Mutating a minibinder against N,N'-diacetyllegionaminic acid synthase

The target, bacterial N,N'-diacetyllegionaminic acid synthase: MGSNRKINGIKPRGSSMTCFIIAEAGVNHNGDLQLAKELVYAAKESGADAVKFQTFKADTLVNKTVEKAEYQKNNAPESSTQYEMLKALELSEEDHYLLSELANSLGIEFMSTGFDEQSIDFLISLGVKRLKIPSGEITNVPYLQHCASKKLPLIISTGMCDLQEVRVAIDTVKPYYGNSLSDYLVLLHCTSNYPASYQDVNLKAMQTLADEFQLPVGYSDHTLGILVPTLAVGMGACVIEKHFTMDKSLPGPDHLASMDPEEMKNLVQSIRDAETVLGSGEKKPSDNELPIRALVRRSITLRRDLVKGAQISKEDLILLRPGTGIAPSEISNIVGSRLSMNLSAGTTLLWEHIEA

The starting binder, 82 residues long: MFFKRLEEGIGEEPNFFPNIYKIFPEFKDLQKRAYKVLASLPPEEAPKKYRELQRELYSKILSPEELEGFEGLFDLVQAMHF

Backbone model:
């Protein structure tokens, strides 16, 4: 393929498209830098192409005024508890530098989802190669414009959306990329339940997004197991995002439903095997099939002895394996022809046996 | 109750997630059991049970009010993943 072909700014690996696999650590670092570093190592070891975190400030993510009023009204501590737990899940700017440097040294891409304009600006200063736009921000037009103004590859999740909402988001970012939009933008189908049931997945919607918008598509998986993301690759996903933890037994909102390192490694292997199985799509025999093809096809064969110059009748012929001689499709060209030499019954006819 | 115990004896800087094991050493085993329950369910049942299993586990260490705060966190983090 052409040397300049890119999808989401990614040069295809080898001669075929390989799926870009994002190990979504999310908040599974539990606010612990050492655990975050372990997640980076494990993501690299699993064979993922990127490890992704989330960049937010608790103060700017939730409306503290509404929560505080409800807390005081109900005499309940849940808003204070929620805020304190969320605050505990922030990564500092220094943490980001350390994790990004670690990822770079290991040869895995560092990614993070920024949830406001300031977080996006910070991620740009960190040197990220692309921006992930979460489903919850897809109607946030100022935020989308801010992200698109950076002119980086974009991955937009479309959970909870209908086609018109996706179209609005695409139309919002398109002016910044112009005719190159399909080189930069990937849409992710996702189901905004975690974990998601199989009946809610609707993988055909991913194909609908591709057909409607003529953009590369991927899948953000919230199901348990490897079946659905592997199937998504078979249906044309070029990006897979999957939640990841070091240990499912850790405390926190995500660990129980996330993959551990062994499961992530198995998912990556399943995706790479799927890519191999999909192949080039060229309909031709494999090299391994060619010997069998010769053995099982038939040749025009003499049924009885015939002498040089004899005119061949249909009754003189039989179609027998192997397929080393004149193919049966030539039979009308053989009947009525004359032999160039004496041949015995059972002889596989070759063109040299036929008088010109 | 959990935050009170955290303030009273675990460290100078309260950090909910790393310190849960000091207050509730059985947590890891209970979460492993919750995972086994989840993994044994049909795909249609597992999502419905996930929230129940999480709520059940955290109710052993959080007051009712703290548990509602945790449920709010769960909703926010879930939304951040999408």
């Amino acid at each position: 393929m052409g040397s300049n072909r890119k999808i989401n700014g990614i040069k295809p690996r080898g001669s075929s498209m390989t799926c870009f696999i994002i190990a979504e650590a999310g908040v599974n670092h539990n606010g612990d830098l050492q655990l975050a570093k372990e997640l980076v190592y494990a993501a690299k070891e699993s064979g993922a192409d990127a490890v992704k975190f989330q960049t937010f400030k608790a103060d700017t993510l939730v409306n503290k005024t509404v929560e505080k009023a409800e807390y005081q009204k109900n005499n309940a501590p849940e808003s204070s508890t929620q805020y304190e737990m969320l605050k505990a899940l922030e990564l500092s700017e220094e943490d980001h530098y350390l994790l990004s440097e670690l990822a770079n040294s290991l040869g895995i891409e560092f990614m993070s989802t920024g949830f406001d304009e300031q977080s996006i600006d910070f991620l740009i200063s960190l040197g990220v190669k692309r921006l992930k736009i979460p489903s919850g921000e897809i109607t946030n037009v100022p935020y989308l414009q801010h992200c698109a103004s950076k002119k980086l590859p974009l991955i937009i999740s479309t959970g909870m959306c209908d086609l018109q909402e996706v179209r609005v988001a695409i139309d919002t970012v398109k002016p910044y990329y112009g005719n190159s939009l399909s080189d930069y933008l990937v849409l992710l189908h996702c189901t905004s339940n975690y974990p998601a049931s199989y009946q809610d997945v609707n993988l055909k919607a991913m194909q609908t997004l591709a057909d409607e918008f003529q953009l590369p598509v991927g899948y953000s998986d919230h199901t348990l197991g490897i079946l659905v993301p592997t199937l998504a690759v078979g249906m044309g996903a070029c990006v897979i995002e999957k939640h990841f933890t070091m240990d499912k037994s850790l405390p926190g909102p995500d660990h129980l439903a996330s993959m551990d390192p062994e499961e992530m490694k198995n998912l990556v292997q399943s995706i790479r095997d799927a890519e191999t199985v999909l192949g080039s799509g060229e309909k031709k025999p494999s090299d391994n099939e060619l010997p069998i093809r010769a053995l099982v096809r038939r040749s025009i064969t003499l049924r009885r002895d015939l002498v040089k110059g004899a005119q061949i009748s249909k009754e003189d012929l039989i179609l027998l394996r192997p397929g080393t001689g004149i193919a049966p499709s030539e039979i009308s060209n053989i009947v009525g022809s004359r032999l160039s030499m004496n041949l015995s019954a059972g002889t596989t006819l070759l063109w040299e046996h036929i008088e010109a | 109750m959990f935050f009170k115990r955290l303030e009273e004896g675990i460290g100078e800087e309260p950090n909910f997630f790393p310190n849960i094991y000091k207050i509730f050493p059985e947590f890891k085993d209970l979460q492993k059991r919750a995972y086994k329950v989840l993994a044994s369910l049909p795909p249609e049942e597992a999502p419905k049970k996930y929230r129940e299993l999480q709520r059940e586990l955290y109710s052993k260490i959080l007051s009712p009010e703290e548990l509602e705060g945790f449920e709010g966190l769960f909703d926010l983090v879930q939304a951040m993943h999408f």

The site includes the target's helical T81–L89 segment and its loops around Y194 and D247–A257. The binder spreads its helices across these and reaches with its C-terminal tail toward target S135 and S157. All structures and binding outcomes here are computed predictions, not measurements. Each candidate is made from the incumbent, the best design so far, and compared with it. Mutations always refer to the binder, and target residues are marked as such.

1. How does P47K/G69M/Q78N/F82Y compare with the starting design? Result: It is inferior by the score, so the start remains the incumbent. Originally, P47 rests on target P195–S197, G69 grazes target T81, Q78 hydrogen-bonds to the target Y194 backbone, and F82 lies against target Y194 and H222. The candidate cannot be placed reliably, leaving no new contacts to explain the outcome.

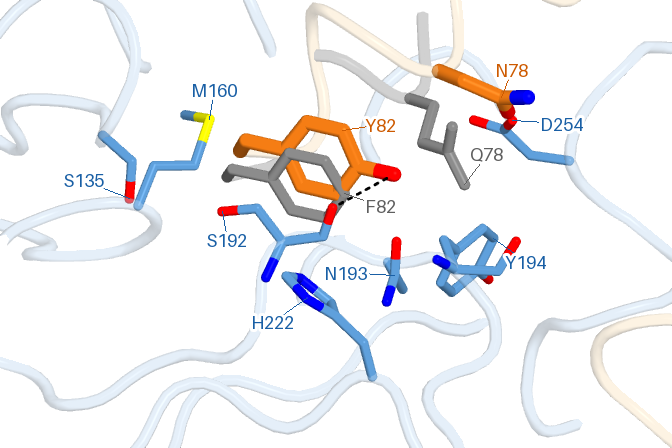
F82Y/Q78N near target S135, Y194 and H222, with old side chains gray, new ones orange and target residues blue. Dashes in these pictures mark polar contacts in a single prediction; only those that persist from model to model count as bonds in the text.

2. What does A46Q/F82G do? Result: By the score it is far superior, and it becomes the incumbent. In helix 4, Q46 reaches target L224, which alanine only brushed. The terminal G82 gives up the ring's contacts, and its backbone hydrogen-bonds to target K132 and S157 instead of S135 and S157. Shedding bulk may let the tail settle into this polar pocket, though neither mutation is tested alone.

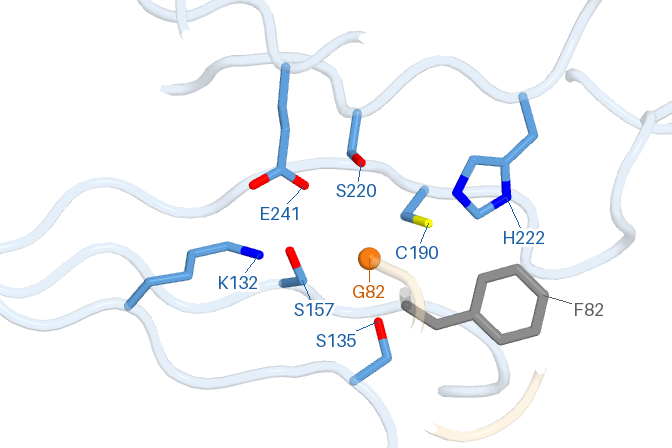
F82G near target K132, S135 and S157.

3. How does F3Y/E44V/Y50G/F74M fare? Result: The candidate is inferior by the score. Y50 in helix 4 covers target Y194, P195, L256 and A257 and hydrogen-bonds to the target P253 backbone. Glycine loses all of this, a likely cost. Y3 shifts from target T81 and M85 to E84, while V44 and M74 keep their predecessors' partners.

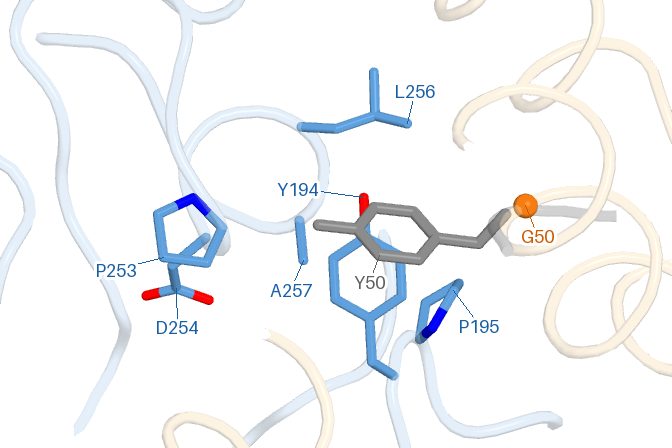
Y50G near target Y194, P195, P253 and L256.

4. What comes of G69A/F70Y, both in helix 5? Result: The score is about level, and the incumbent stays. A69 meets target T81 and Q82, which glycine only skimmed. Y70 keeps the ring on target M85 and adds a hydrogen bond to the target G252 backbone. These extra contacts bring no evident advantage.

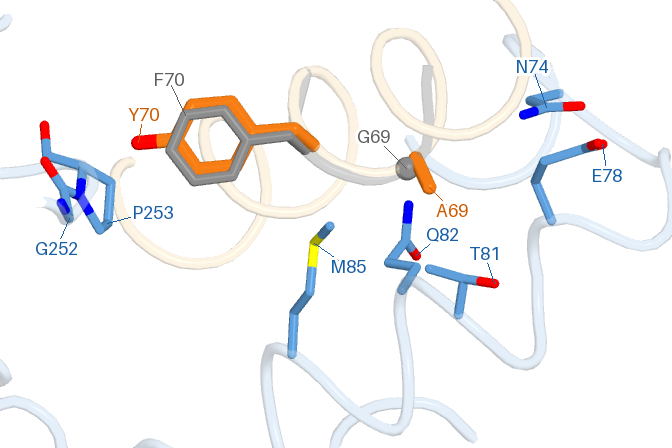
G69A/F70Y near target T81, Q82, M85 and G252.

5. Where does Y50R/Q54M/G69N/M80Y stand? Result: It is far inferior by the score. R50 gains a salt bridge to target D254 but loses target L256, as does M54, and N69 touches target T81. Y80 loses methionine's contact with target L61 and its backbone hydrogen bond to target Q54. The new charge pair apparently cannot offset the lost nonpolar fit.

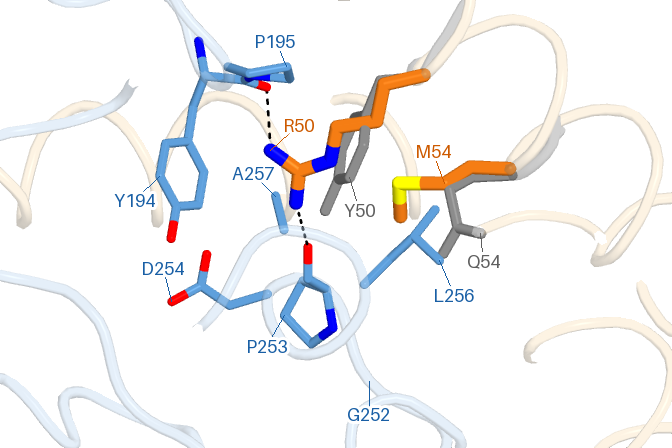
Y50R/Q54M near target P253, D254 and L256.

6. What is the effect of G69A/L73V? Result: The score marks it inferior. A69 again meets target T81 and Q82. L73 in helix 5 spans target M85, L86, L89 and P253, whereas the shorter valine reaches only target Q82 and M85. Since G69A was part of a neutral pair in candidate 4, lost hydrophobic reach is the likelier cause.

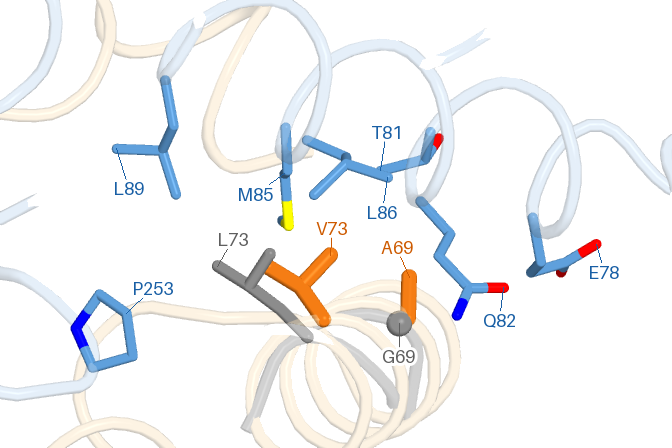
L73V/G69A near target Q82, M85, L86 and L89.

7. How does Y21L/Q31M/F70Y/F74M compare? Result: This candidate is superior by the score, and all four mutations carry forward. L21 retains target P251, and M31 in helix 3 retains target S249 and L256, where a nonpolar chain may sit better than glutamine. Y70 again bonds to the target G252 backbone, M74 eases away from target P253, and binder Q54 gains a hydrogen bond to that proline's backbone. No single mutation can be credited.

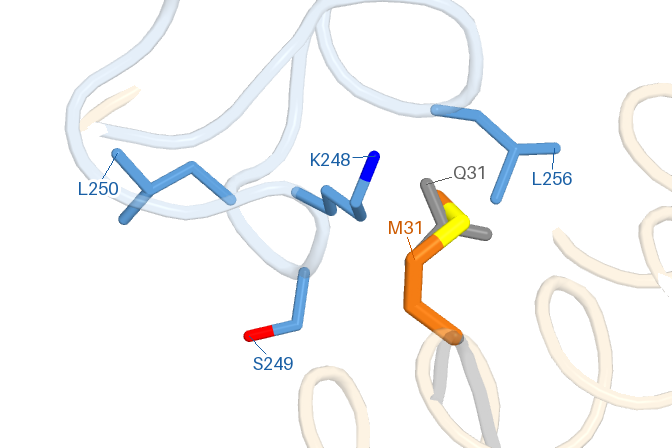
Q31M near target S249 and L256.

8. What happens with E13N/P14T/F17Y/L30D? Result: Superior by the score, it takes over as the incumbent. In helix 2, Y17 keeps phenylalanine's place among target N30, M85, L89, P251 and G252, trades target P253 for A88, and hydrogen-bonds to the target M85 backbone. Tyrosine plausibly suits a nonpolar patch with an accessible backbone group. The other three positions make no lasting target contact before or after, but may contribute indirectly.

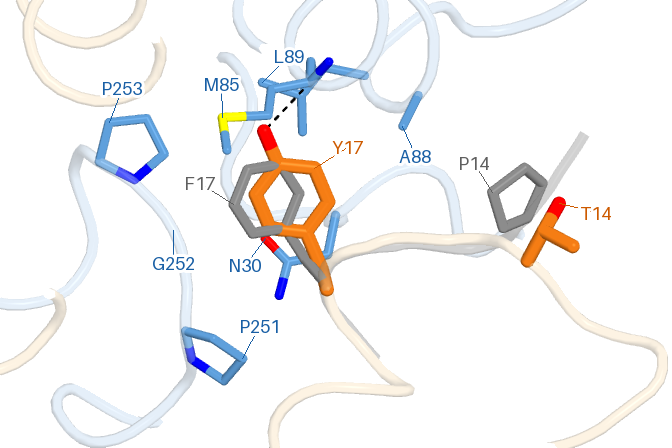
F17Y/P14T, with target N30, M85, A88 and L89.

9. How does N15Y/Y17Q/G69V/M74K perform? Result: By the score, it is far inferior. Y15 exchanges a hydrogen bond to the target N30 backbone for one to target E84, V69 engages target Q82, and K74 puts a charged side chain against target P253. Q17 retains only target N30 and P251, so losing the ring's broad coverage is a plausible cost.

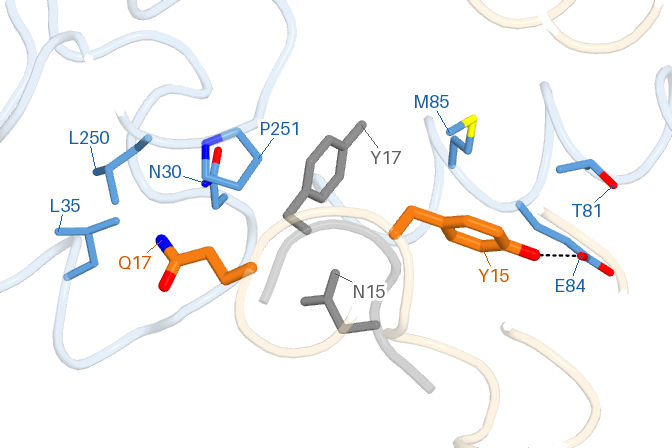
Y17Q/N15Y near target N30, E84, M85 and P251.

10. What does Q54F/V77I yield? Result: The pair is inferior by the score. F54 lies against target P253 and L256 but cannot make glutamine's hydrogen bond to the P253 backbone. I77 keeps target P253 and adds V27, yet binder L73 loses target P253 and binder M80 loses its backbone hydrogen bond. The added bulk may unsettle neighboring contacts.

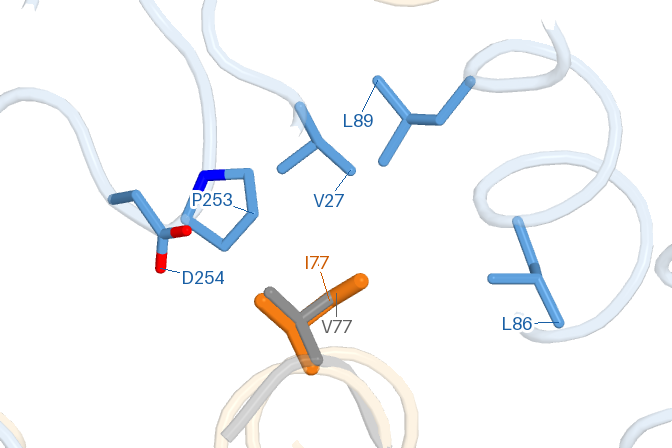
V77I near target V27 and P253.

11. What follows from L38A/P47S/G72F/G82V? Result: The score rates it far inferior. A38 in helix 3 loses target L224 and L256, S47 shifts from target A196 and S197 to Y194 and P195, and F72 gains target V62. V82 adds side-chain contacts but swaps the backbone bond with target K132 for one with S135. Binder Y50 and Q54 both lose their bonds to target P253, suggesting a wider disturbance.

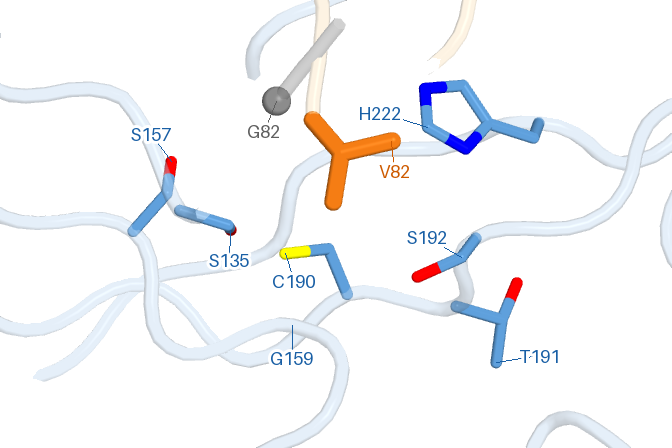
G82V near target S135, S157, C190 and H222.

12. How does Y17F/Q54E measure up? Result: It proves inferior by the score. F17 keeps most of the ring contacts but lacks the hydroxyl that bonds to the target M85 backbone. E54 only grazes target P253 and L256, and its carboxylate cannot donate a hydrogen bond to a backbone carbonyl. Either loss could matter.

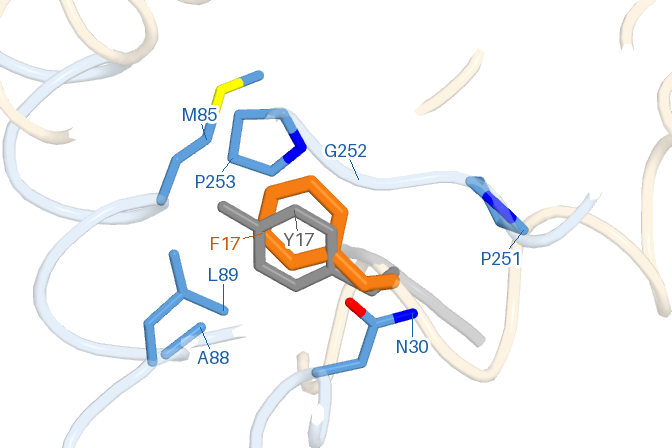
Y17F near target M85, A88, L89 and P253.

13. What about K28M/Q46G/Y70D/L76M? Result: Far inferior is the score's verdict. M28 in helix 3 forfeits the salt bridge to target D247, G46 loses target L224, and D70 leaves target M85 and G252. M76 moves from target V62 and Q82 to L86. With so many anchors removed together, the cost cannot be apportioned.

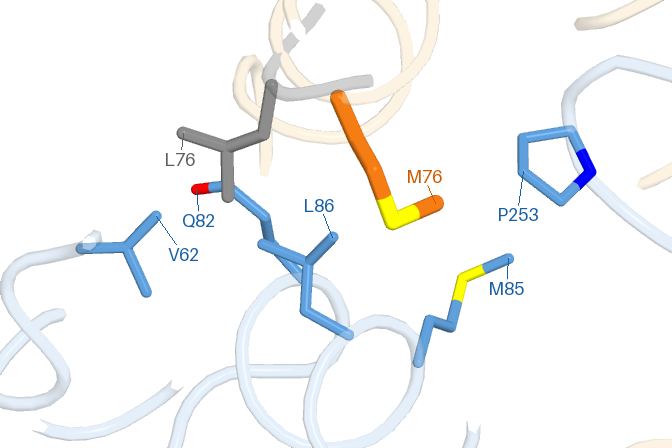
L76M near target V62, Q82 and L86.

14. How does F16E/Y17E/P47I/G69P turn out? Result: The candidate is far inferior by the score. Both glutamates lose the contacts their aromatic predecessors made around target M85, probably because charge suits that nonpolar surface poorly. I47 shifts from target A196 and S197 to N193, and P69 touches target T81 and Q82 but may strain helix 5. The pose changes, with binder F2 and F3 making new contacts.

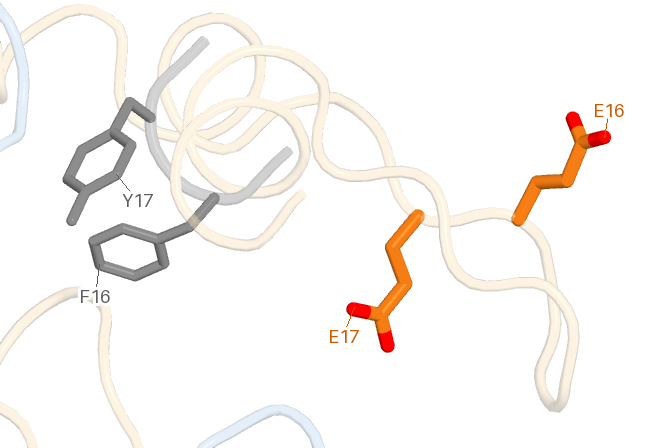
Y17E/F16E, with the old binder laid onto the new pose and no target residue close enough to draw.

15. Where does I20R/G69A/V77I/H81R rank? Result: It comes out inferior by the score. R20 abandons target P251, A69 sits closer against the target helix, and I77 keeps target P253. In the tail, R81 replaces histidine's hydrogen bond to target D254 with a salt bridge but loses target H222. As in candidate 5, a new charge pair seems not to repay lost packing.

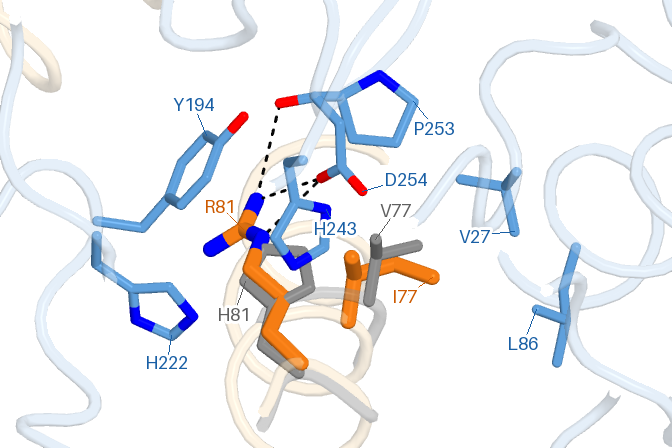
H81R/V77I near target Y194, H222, P253 and D254.

16. What does Y17R/L21T bring? Result: By the score, this pair is inferior. R17 keeps none of tyrosine's contacts, T21 lets go of target P251, and neighboring binder F16 loses target M85. Helix 2 appears to need nonpolar surface here to stay seated.

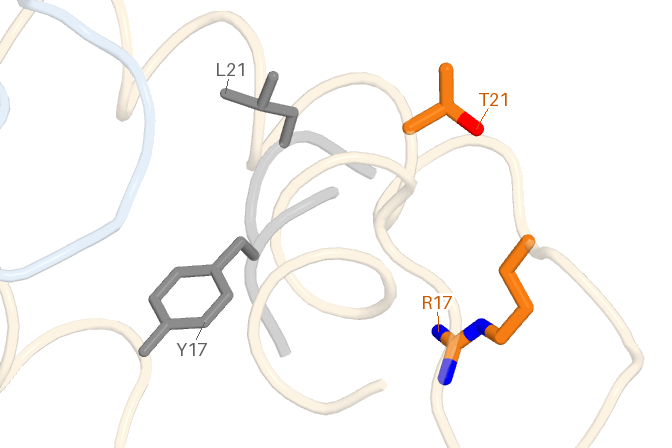
Y17R/L21T, with the old binder overlaid on the new pose and no target residue near enough to show.

17. How does Y17T/M31R compare? Result: The score places it far inferior. T17 reaches only target N30, leaving the rest of tyrosine's patch. R31 gains hydrogen bonds to the target S249 and L250 backbone but loses target L256. The missing ring is a likely cause, though arginine may share the blame.

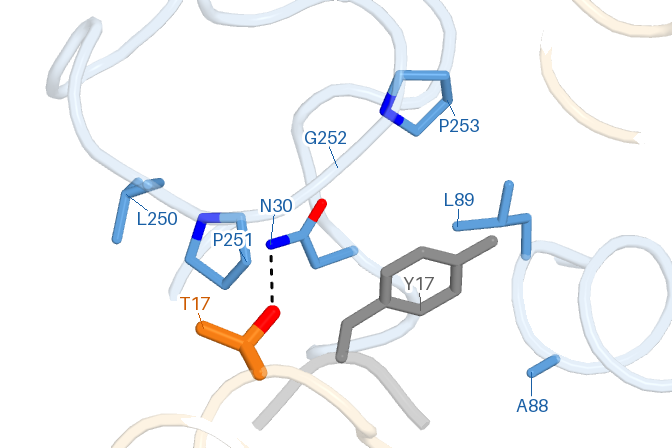
Y17T near target N30, L89 and P251.

The best design overall is candidate 8, which also carries the mutations of candidates 2 and 7. It is far superior to the start by the score, and its interface is predicted with confidence.

Its sequence: MFFKRLEEGIGENTNFYPNILKIFPEFKDDMKRAYKVLASLPPEEQPKKYRELQRELYSKILSPEELEGYEGLMDLVQAMHG

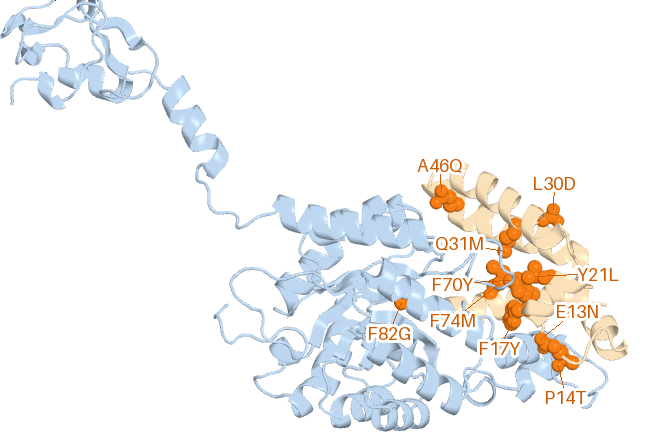
The final complex, with the target pale blue, the binder pale orange and side chains that differ from the start as orange spheres.

What does this target want from a binder? The predictions favor aromatic and aliphatic cover over target M85, L89, P251, P253 and L256, supplied by binder F16, Y17, I20, L21, M31, L38 and L73. They also favor side chains that combine packing with a hydrogen bond to target backbone: tyrosine at binder positions 17, 50 and 70, and glutamine at 54. Binder K28 pairs with target D247, and Q46 reaches target L224. In the tail, the favored arrangement is M80 against target F56, L61 and F115, H81 bonded to target D254, and a small G82 whose backbone meets target K132 and S157.

The predictions disfavor losing the ring at binder 17 or 50, shortening L38 or L73, placing charge on the nonpolar patches, and restoring bulk at 82. Because every candidate combines mutations, these preferences are inferences, and extra hydrogen bonds or salt bridges alone do not ensure stronger predicted binding.